The target is 7,8-dihydroneopterin aldolase from a Crocinitomicaceae bacterium.

Target sequence: MPDFISIKDLRFHAYHGHLPAERITGNTFVVDLQIETDLSISGKSDDLKDTVDYVSIMELVTQVMETPSDLIEHVAERIATIIKKTHAAVTAIEVTVKKQKPPLHFDLKAVEVTIRR

Starting minibinder: SRYMTPRDRRLYDEFFAAVDPASDEYFRKLREGRRRNPAGDPAEDDRFYAEYSAIVIRLWAELKAAL

Predicted starting complex, target first:
Amino acid sequence: MPDFISIKDLRFHAYHGHLPAERITGNTFVVDLQIETDLSISGKSDDLKDTVDYVSIMELVTQVMETPSDLIEHVAERIATIIKKTHAAVTAIEVTVKKQKPPLHFDLKAVEVTIRR
Amino acid sequence: SRYMTPRDRRLYDEFFAAVDPASDEYFRKLREGRRRNPAGDPAEDDRFYAEYSAIVIRLWAELKAAL
Repeated sequence: MPDFISIKDLRFHAYHGHLPAERITGNTFVVDLQIETDLSISGKSDDLKDTVDYVSIMELVTQVMETPSDLIEHVAERIATIIKKTHAAVTAIEVTVKKQKPPLHFDLKAVEVTIRR
Repeated sequence: SRYMTPRDRRLYDEFFAAVDPASDEYFRKLREGRRRNPAGDPAEDDRFYAEYSAIVIRLWAELKAAL
């Protein structure tokens, strides 16, 4: 059974979307990450140098959210890609990106995508 | 600093808390409009969105200025 670091409910005001109004108004986005990594060394050592730097990971997510994309699955792909490129100890990652209350003709709470890489 | 200050955290929390009721009011108006005209009224819907948009843009600008 793999070990995980979970980062939950990262909230952003961001401008992802293909509709012009979305690029002006912005929307609330919520990002969840489930990061597969071996925690046995840091779990025994209690040493910060032995763990995945999840603050660094959250800073990378923030940078991705600051550059608009048309599709939320592309946002998710960008997040997975940059984290895996910069953090070799991450063996797999599940990324969920939720756009809350998008300006559609439907009364819905959110549209979300989940990818695993 | 790589960590958010407690003041800045409160400002972000206040922003998100204020956006939720503005968004809920927009959808309430859409639902009321559909009851009046089940086919919808694009001009009316655009006005409701513009009202919501103006609130969000103002709140975000106020947050950015206070940070």

All structures and binding effects below are computed, and it would take experiments to confirm them.

The first step is F16D, and computed binding goes down sharply. In the starting design, the binder's Phe16 sits on helix 1 and rests against the target's Arg11, Phe12 and Thr28, all on strands. With Asp there, the binder has no reliable placement on the target. A carboxylate might look like a good partner for Arg11, but it is short and costly to shield from water, and it probably cannot replace the broad surface of a ring. The starting design remains the baseline.

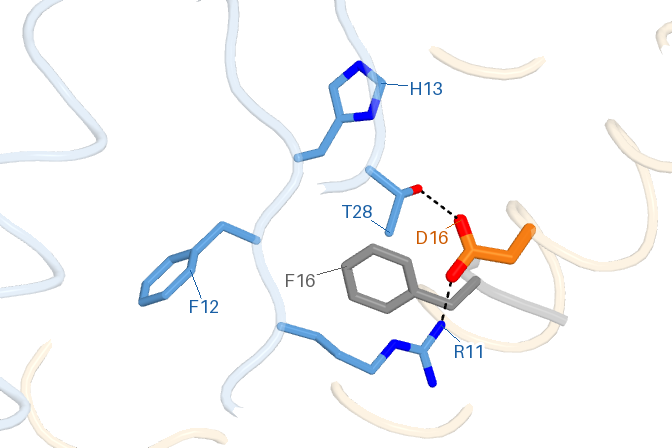
F16D with the old side chain in gray, the new one in orange, and the target's Arg11, Phe12, His13 and Thr28 in blue. The close-ups each come from a single predicted structure, whose polar contacts are dashed; the text follows the consensus of the predictions, so the two can differ.

F16A, at the same position, is predicted to destabilize the complex severely. The model again cannot settle on a bound arrangement. Alanine is uncharged and comfortable in a helix, so the charge of Asp is unlikely to be the whole explanation for the previous result. Both swaps remove the ring that covers the target's Arg11, Phe12 and Thr28, which suggests that this patch needs a large side chain. Phe16 stays.

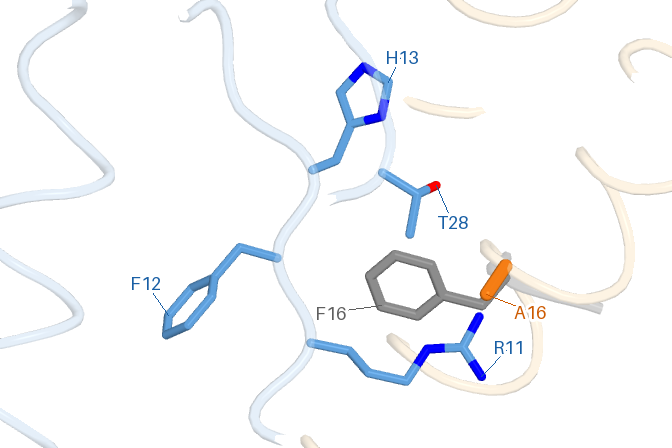
F16A beside the target's Arg11, Phe12, His13 and Thr28.

With D24N, computed binding falls steeply. The binder's Asp24, further along helix 1, forms a salt bridge with Lys101 in a target loop, and the Asn variant yields no trustworthy pose. Asn is nearly the same size as Asp and can still make hydrogen bonds, but it is neutral. The likely lesson is that the negative charge itself matters next to this lysine, so the baseline keeps Asp24.

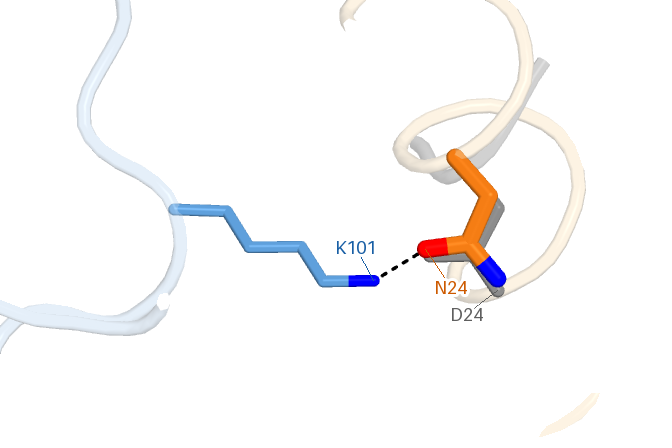
D24N and the target's Lys101.

Next is Y12R, which is predicted to stabilize the complex. The binder's Tyr12, on helix 1, has no consistent contact with the target, whereas Arg12 donates a hydrogen bond to the backbone of the target's Arg11. Elsewhere, the binder's Ser23 comes to lie against the target's Lys101.

Putting one arginine near another may seem odd, but the partner here is the main chain. A long, flexible donor is well suited to reaching an available carbonyl on a strand, and that new bond plausibly accounts for the gain. Y12R is carried into the baseline.

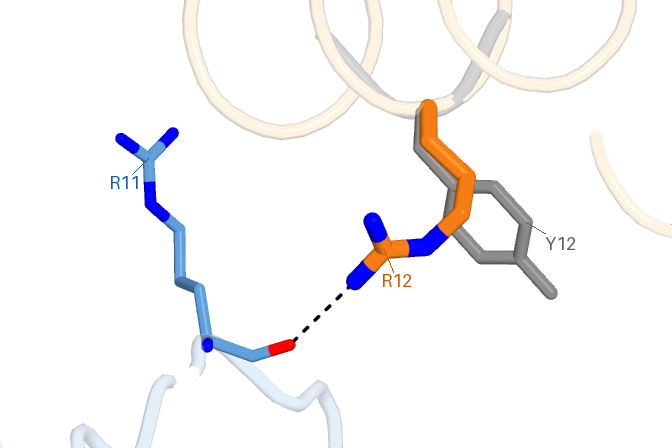
Y12R and the target's Arg11.

F16A is now tried in the Arg12 background, and computed binding drops far below the baseline. Without the binder's ring against the target's Arg11, Phe12 and Thr28, there is once more no dependable pose. Arg12 is a helical turn away and works on the same stretch of target, yet it apparently cannot make up for the missing packing. The swap is discarded.

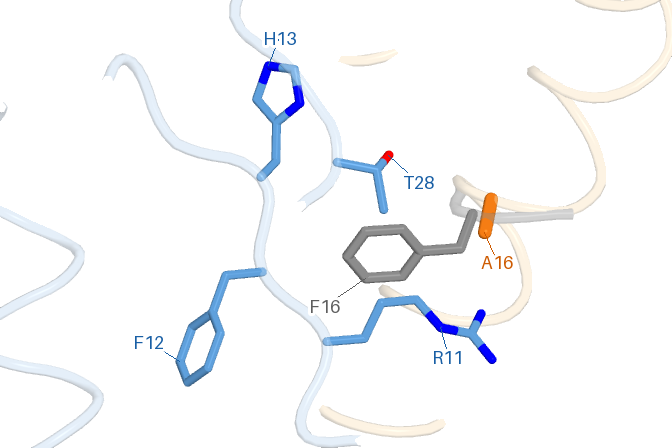
F16A laid onto the earlier design's pose, with the target's Arg11, Phe12, His13 and Thr28.

D45R leaves computed binding about where it is. The binder's Asp45, on helix 2, only grazes the target's His105, while the longer Arg both lies against that histidine and hydrogen-bonds to it. This looks like a richer interaction, but it brings no clear benefit. Perhaps the cost of holding a flexible side chain still and stripping away its water offsets the new contact. The baseline retains Asp45.

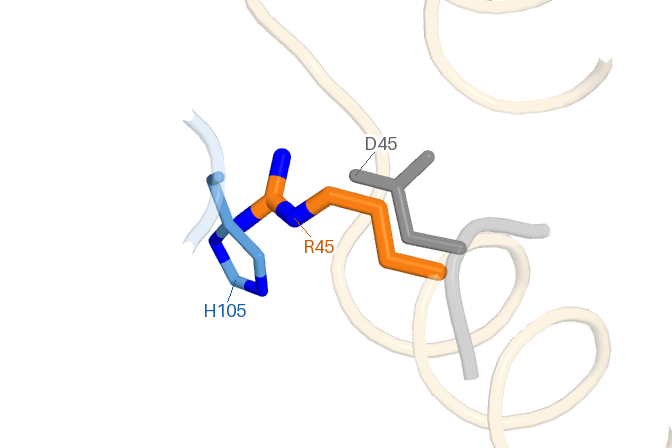
D45R next to the target's His105.

For R34Q, the predicted stability of the complex is essentially unchanged. In the current baseline, the binder's Arg34 on helix 1 makes only marginal contact with the target's His105, and Gln makes no lasting contact with the target at all. The binder's Tyr49 also stops packing against the target's Thr25, with no evident penalty. Arg34 seems to contribute little in this background, but replacing it gains nothing, so it stays.

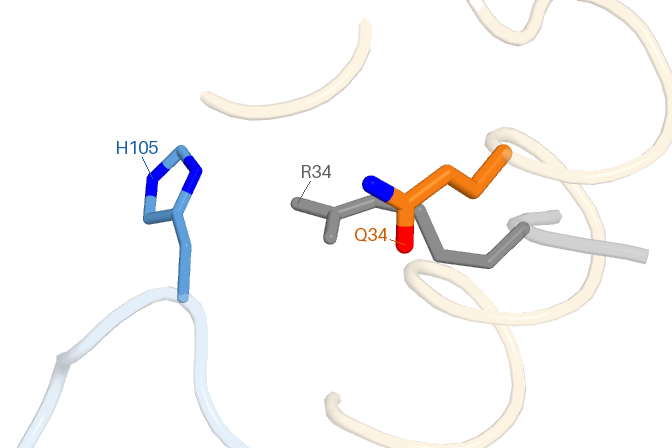
R34Q near the target's His105.

Y49G is predicted to destabilize the complex greatly. The binder's Tyr49 projects from helix 2 onto the target's helical Ala21 and Thr25 and its loop residue Pro103, and it also hydrogen-bonds to Thr25. Tyrosine suits such a spot because it offers a ring to small nonpolar surfaces and a hydroxyl to a polar partner.

The Gly variant cannot be placed with confidence. Glycine removes all those side-chain contacts and tends to loosen a helix as well, and this step cannot separate the two effects. Tyr49 is kept.

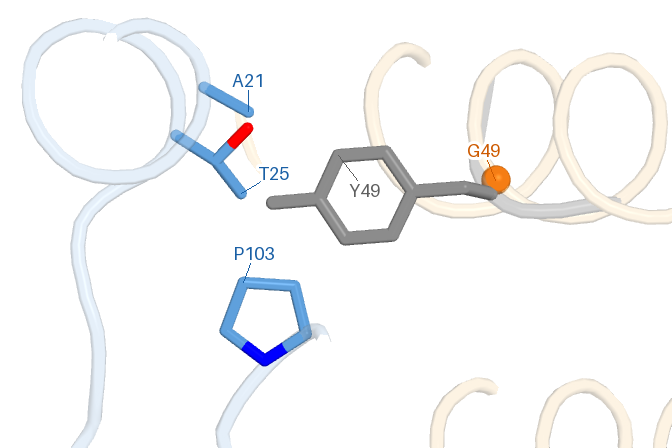
Y49G laid onto the earlier design's pose, with the target's Ala21, Thr25 and Pro103.

The swap F27Y makes no real difference to computed binding. The binder's Phe27, on helix 1, lies against the target's Lys101 and Asp107. Tyr keeps the Lys101 contact and adds hydrogen bonding to the backbone of Lys101 and Pro102, but it no longer rests on Asp107, and the binder's Ser23 loses its packing against Lys101. The gains and losses may simply cancel, and the baseline does not change.

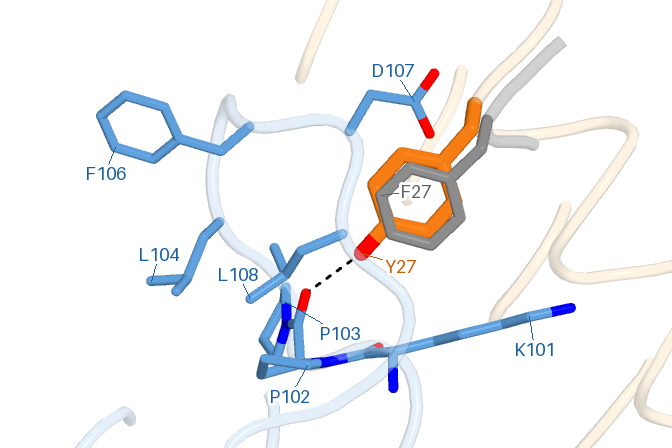
F27Y beside the target's stretch from Lys101 to Leu108, including Pro102 and Asp107.

With F27H, computed binding goes up. Like the Phe it replaces, the binder's His27 lies against the target's Lys101, and it gives up the Asp107 contact while forming a hydrogen bond to the backbone of Pro102. Several other binder residues engage too: Asp20 makes a salt bridge with the target's Lys101, Tyr26 meets Pro103, and Leu30 meets His105. The binder's Ser23 loses its hydrogen bond to Lys101.

Since Tyr also reaches the Pro102 backbone and gives no predicted gain, that bond alone is an unlikely explanation. More plausibly, the smaller ring supplies a polar contact while letting helix 1 settle more closely along the loop. His27 joins Arg12 in the baseline.

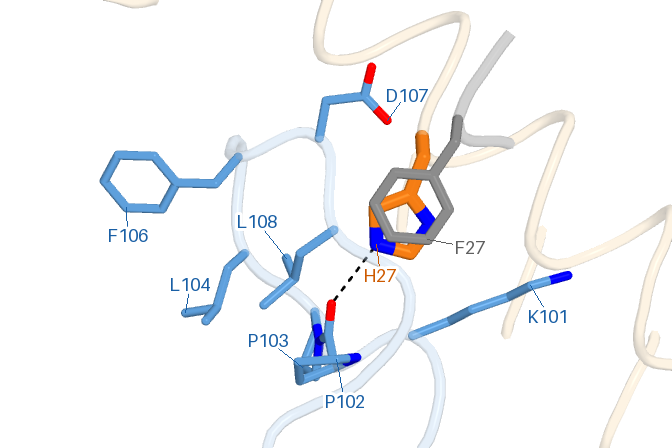
F27H beside the target's stretch from Lys101 to Leu108, including Pro102, Pro103 and Asp107.

S53L sends computed binding down by a wide margin. The binder's Ser53, on helix 2, sits against the target's Thr25 and hydrogen-bonds to it, and with Leu no convincing complex emerges. Leucine favors helices and offers more nonpolar surface, but it has no hydroxyl and needs much more room. It probably crowds a close approach between binder and target while also removing the hydrogen bond. Ser53 remains.

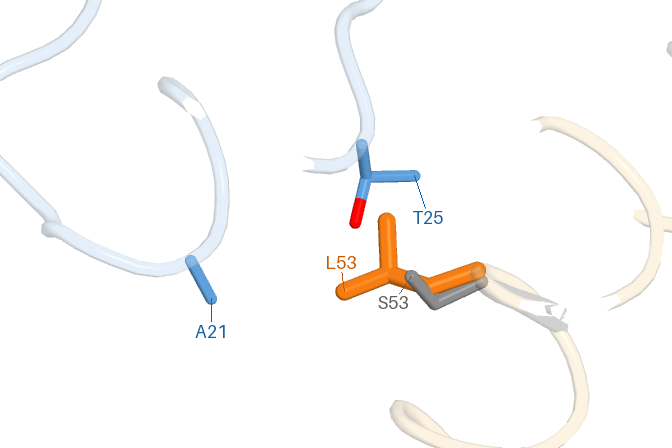
S53L laid onto the earlier design's pose, with the target's Ala21 and Thr25.

F16H is predicted to destabilize the complex. In this baseline, the binder's Phe16 covers the target's Arg11, Phe12, His13 and Thr28, whereas His16 touches only Arg11. The binder's Arg12 also loses its hydrogen bond to the Arg11 backbone.

The penalty is milder than those for Asp and Ala, though those come from earlier baselines. Together, the variants suggest that a smaller, polar ring does part of the job, while full coverage of this patch takes a larger, nonpolar one. The baseline keeps Phe16.

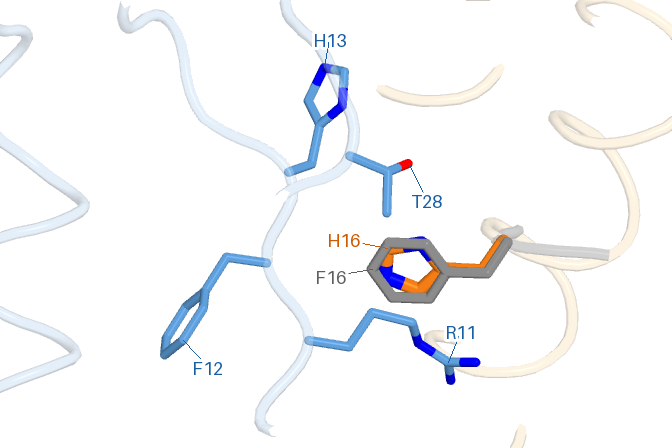
F16H with the target's Arg11, Phe12, His13 and Thr28.

Computed binding holds roughly level with R31H. The binder's Arg31, on helix 1, forms a salt bridge with the target's Asp107. His instead rests against Asp107 and hydrogen-bonds to the backbone of the target's His105. Either the new contacts compensate or this salt bridge is worth little, in contrast to the apparent importance of the binder's Asp24 in the starting design. The swap is not carried forward.

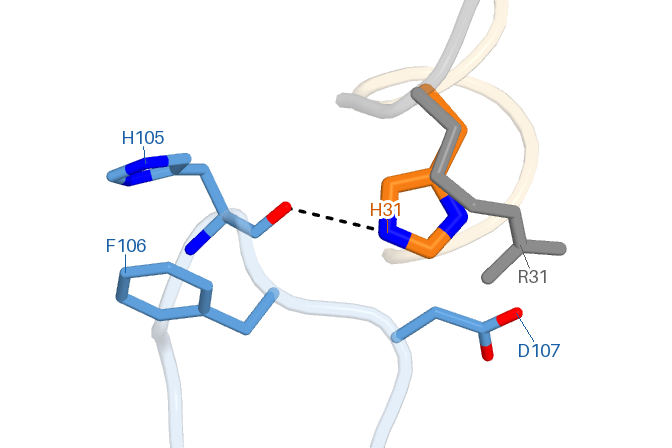
R31H near the target's His105, Phe106 and Asp107.

P21A is predicted to stabilize the complex. Neither Pro nor Ala at this position on the binder's helix 1 makes a steady contact with the target, and the only change at the interface is that the binder's Phe16 stops touching the target's His13. The contacts therefore don't explain the gain.

One possibility is an effect on the binder's own shape. Proline restricts the backbone and lacks an amide hydrogen, so Ala may let the segment carrying Asp20 and Asp24 adopt a more favorable geometry. Ala21 is added to the baseline.

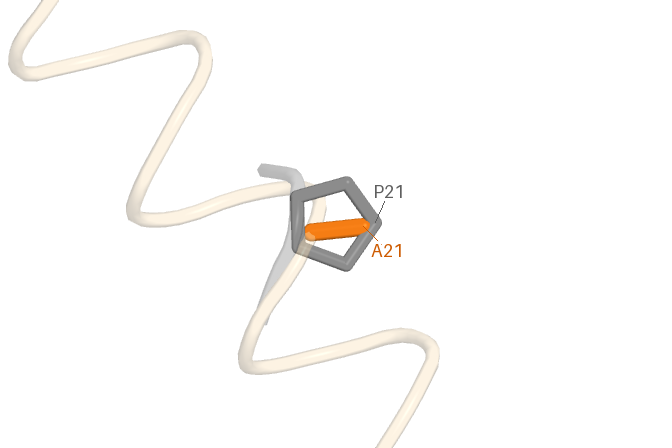
P21A, with no target residue close enough to be drawn.

L30R has no appreciable effect on computed binding. The binder's Leu30, on helix 1, rests against the target's His105. Arg preserves that packing and adds hydrogen bonds to His105 and to the backbone of the target's Leu104. In exchange, the binder's His27 loses its contacts with Lys101 and Pro102, and its Arg34 no longer lies against His105. The swap seems to trade one grip on the loop for another, so Leu30 stays.

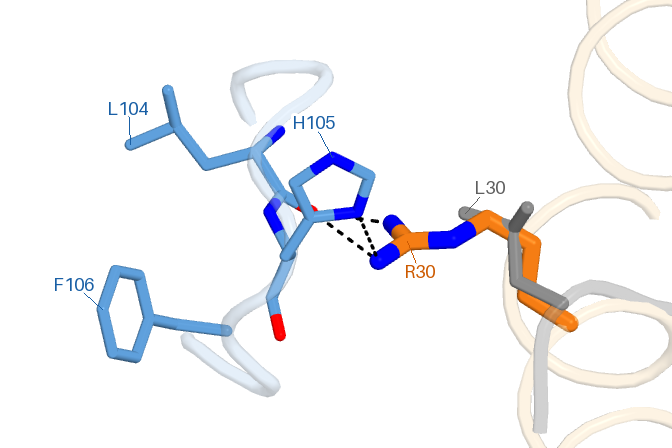
L30R beside the target's Leu104, His105 and Phe106.

With S23W, computed binding goes down. Both Ser and Trp at this helix 1 position touch the target's Lys101, but the neighboring binder residues suffer with Trp present. Asp24 loses its salt bridge to the target's Lys101, His27 loses its packing on that lysine, and Tyr26 comes away from Pro103. An indole can pair well with lysine, but here its bulk probably pushes the helix off the loop. The baseline keeps Ser23.

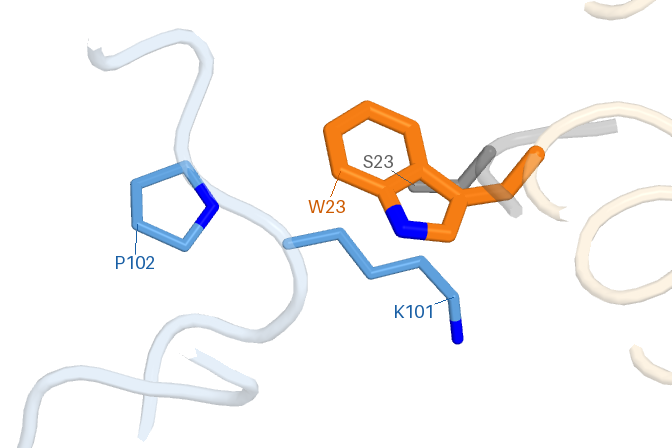
S23W next to the target's Lys101 and Pro102.

The best design overall carries Y12R/P21A/F27H. Its computed binding is far above that of the starting design, and its interface is modelled with confidence.

Final minibinder: SRYMTPRDRRLRDEFFAAVDAASDEYHRKLREGRRRNPAGDPAEDDRFYAEYSAIVIRLWAELKAAL

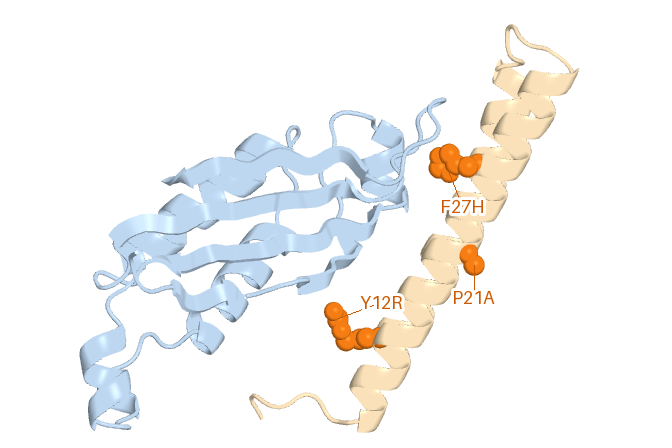
The whole final complex, with the target in pale blue, the binder in pale orange and the side chains changed by Y12R/P21A/F27H as orange spheres.

On the target's strand patch of Arg11, Phe12 and Thr28, the predictions favor a large nonpolar ring at binder position 16, supported by Arg12 reaching the backbone. Around the target's Thr25, they favor Tyr at binder position 49 and a small hydroxyl side chain at 53. The binder's Phe15, Tyr52, Val56 and Trp60 also line the modelled interface, but no step tests them.

At the target loop running from Lys101 to His105, the predictions favor a negative charge at binder position 24, a compact polar ring at 27 and a small residue at 23, with Ala preferred over Pro at nearby position 21. The swaps at binder positions 30, 31, 34 and 45, around the target's His105 and Asp107, make little predicted difference, even when they add hydrogen bonds. The changes to avoid, according to these predictions, are shrinking the binder's aromatic anchors at 16 and 49, neutralizing Asp24, and putting bulky side chains in place of Ser23 or Ser53.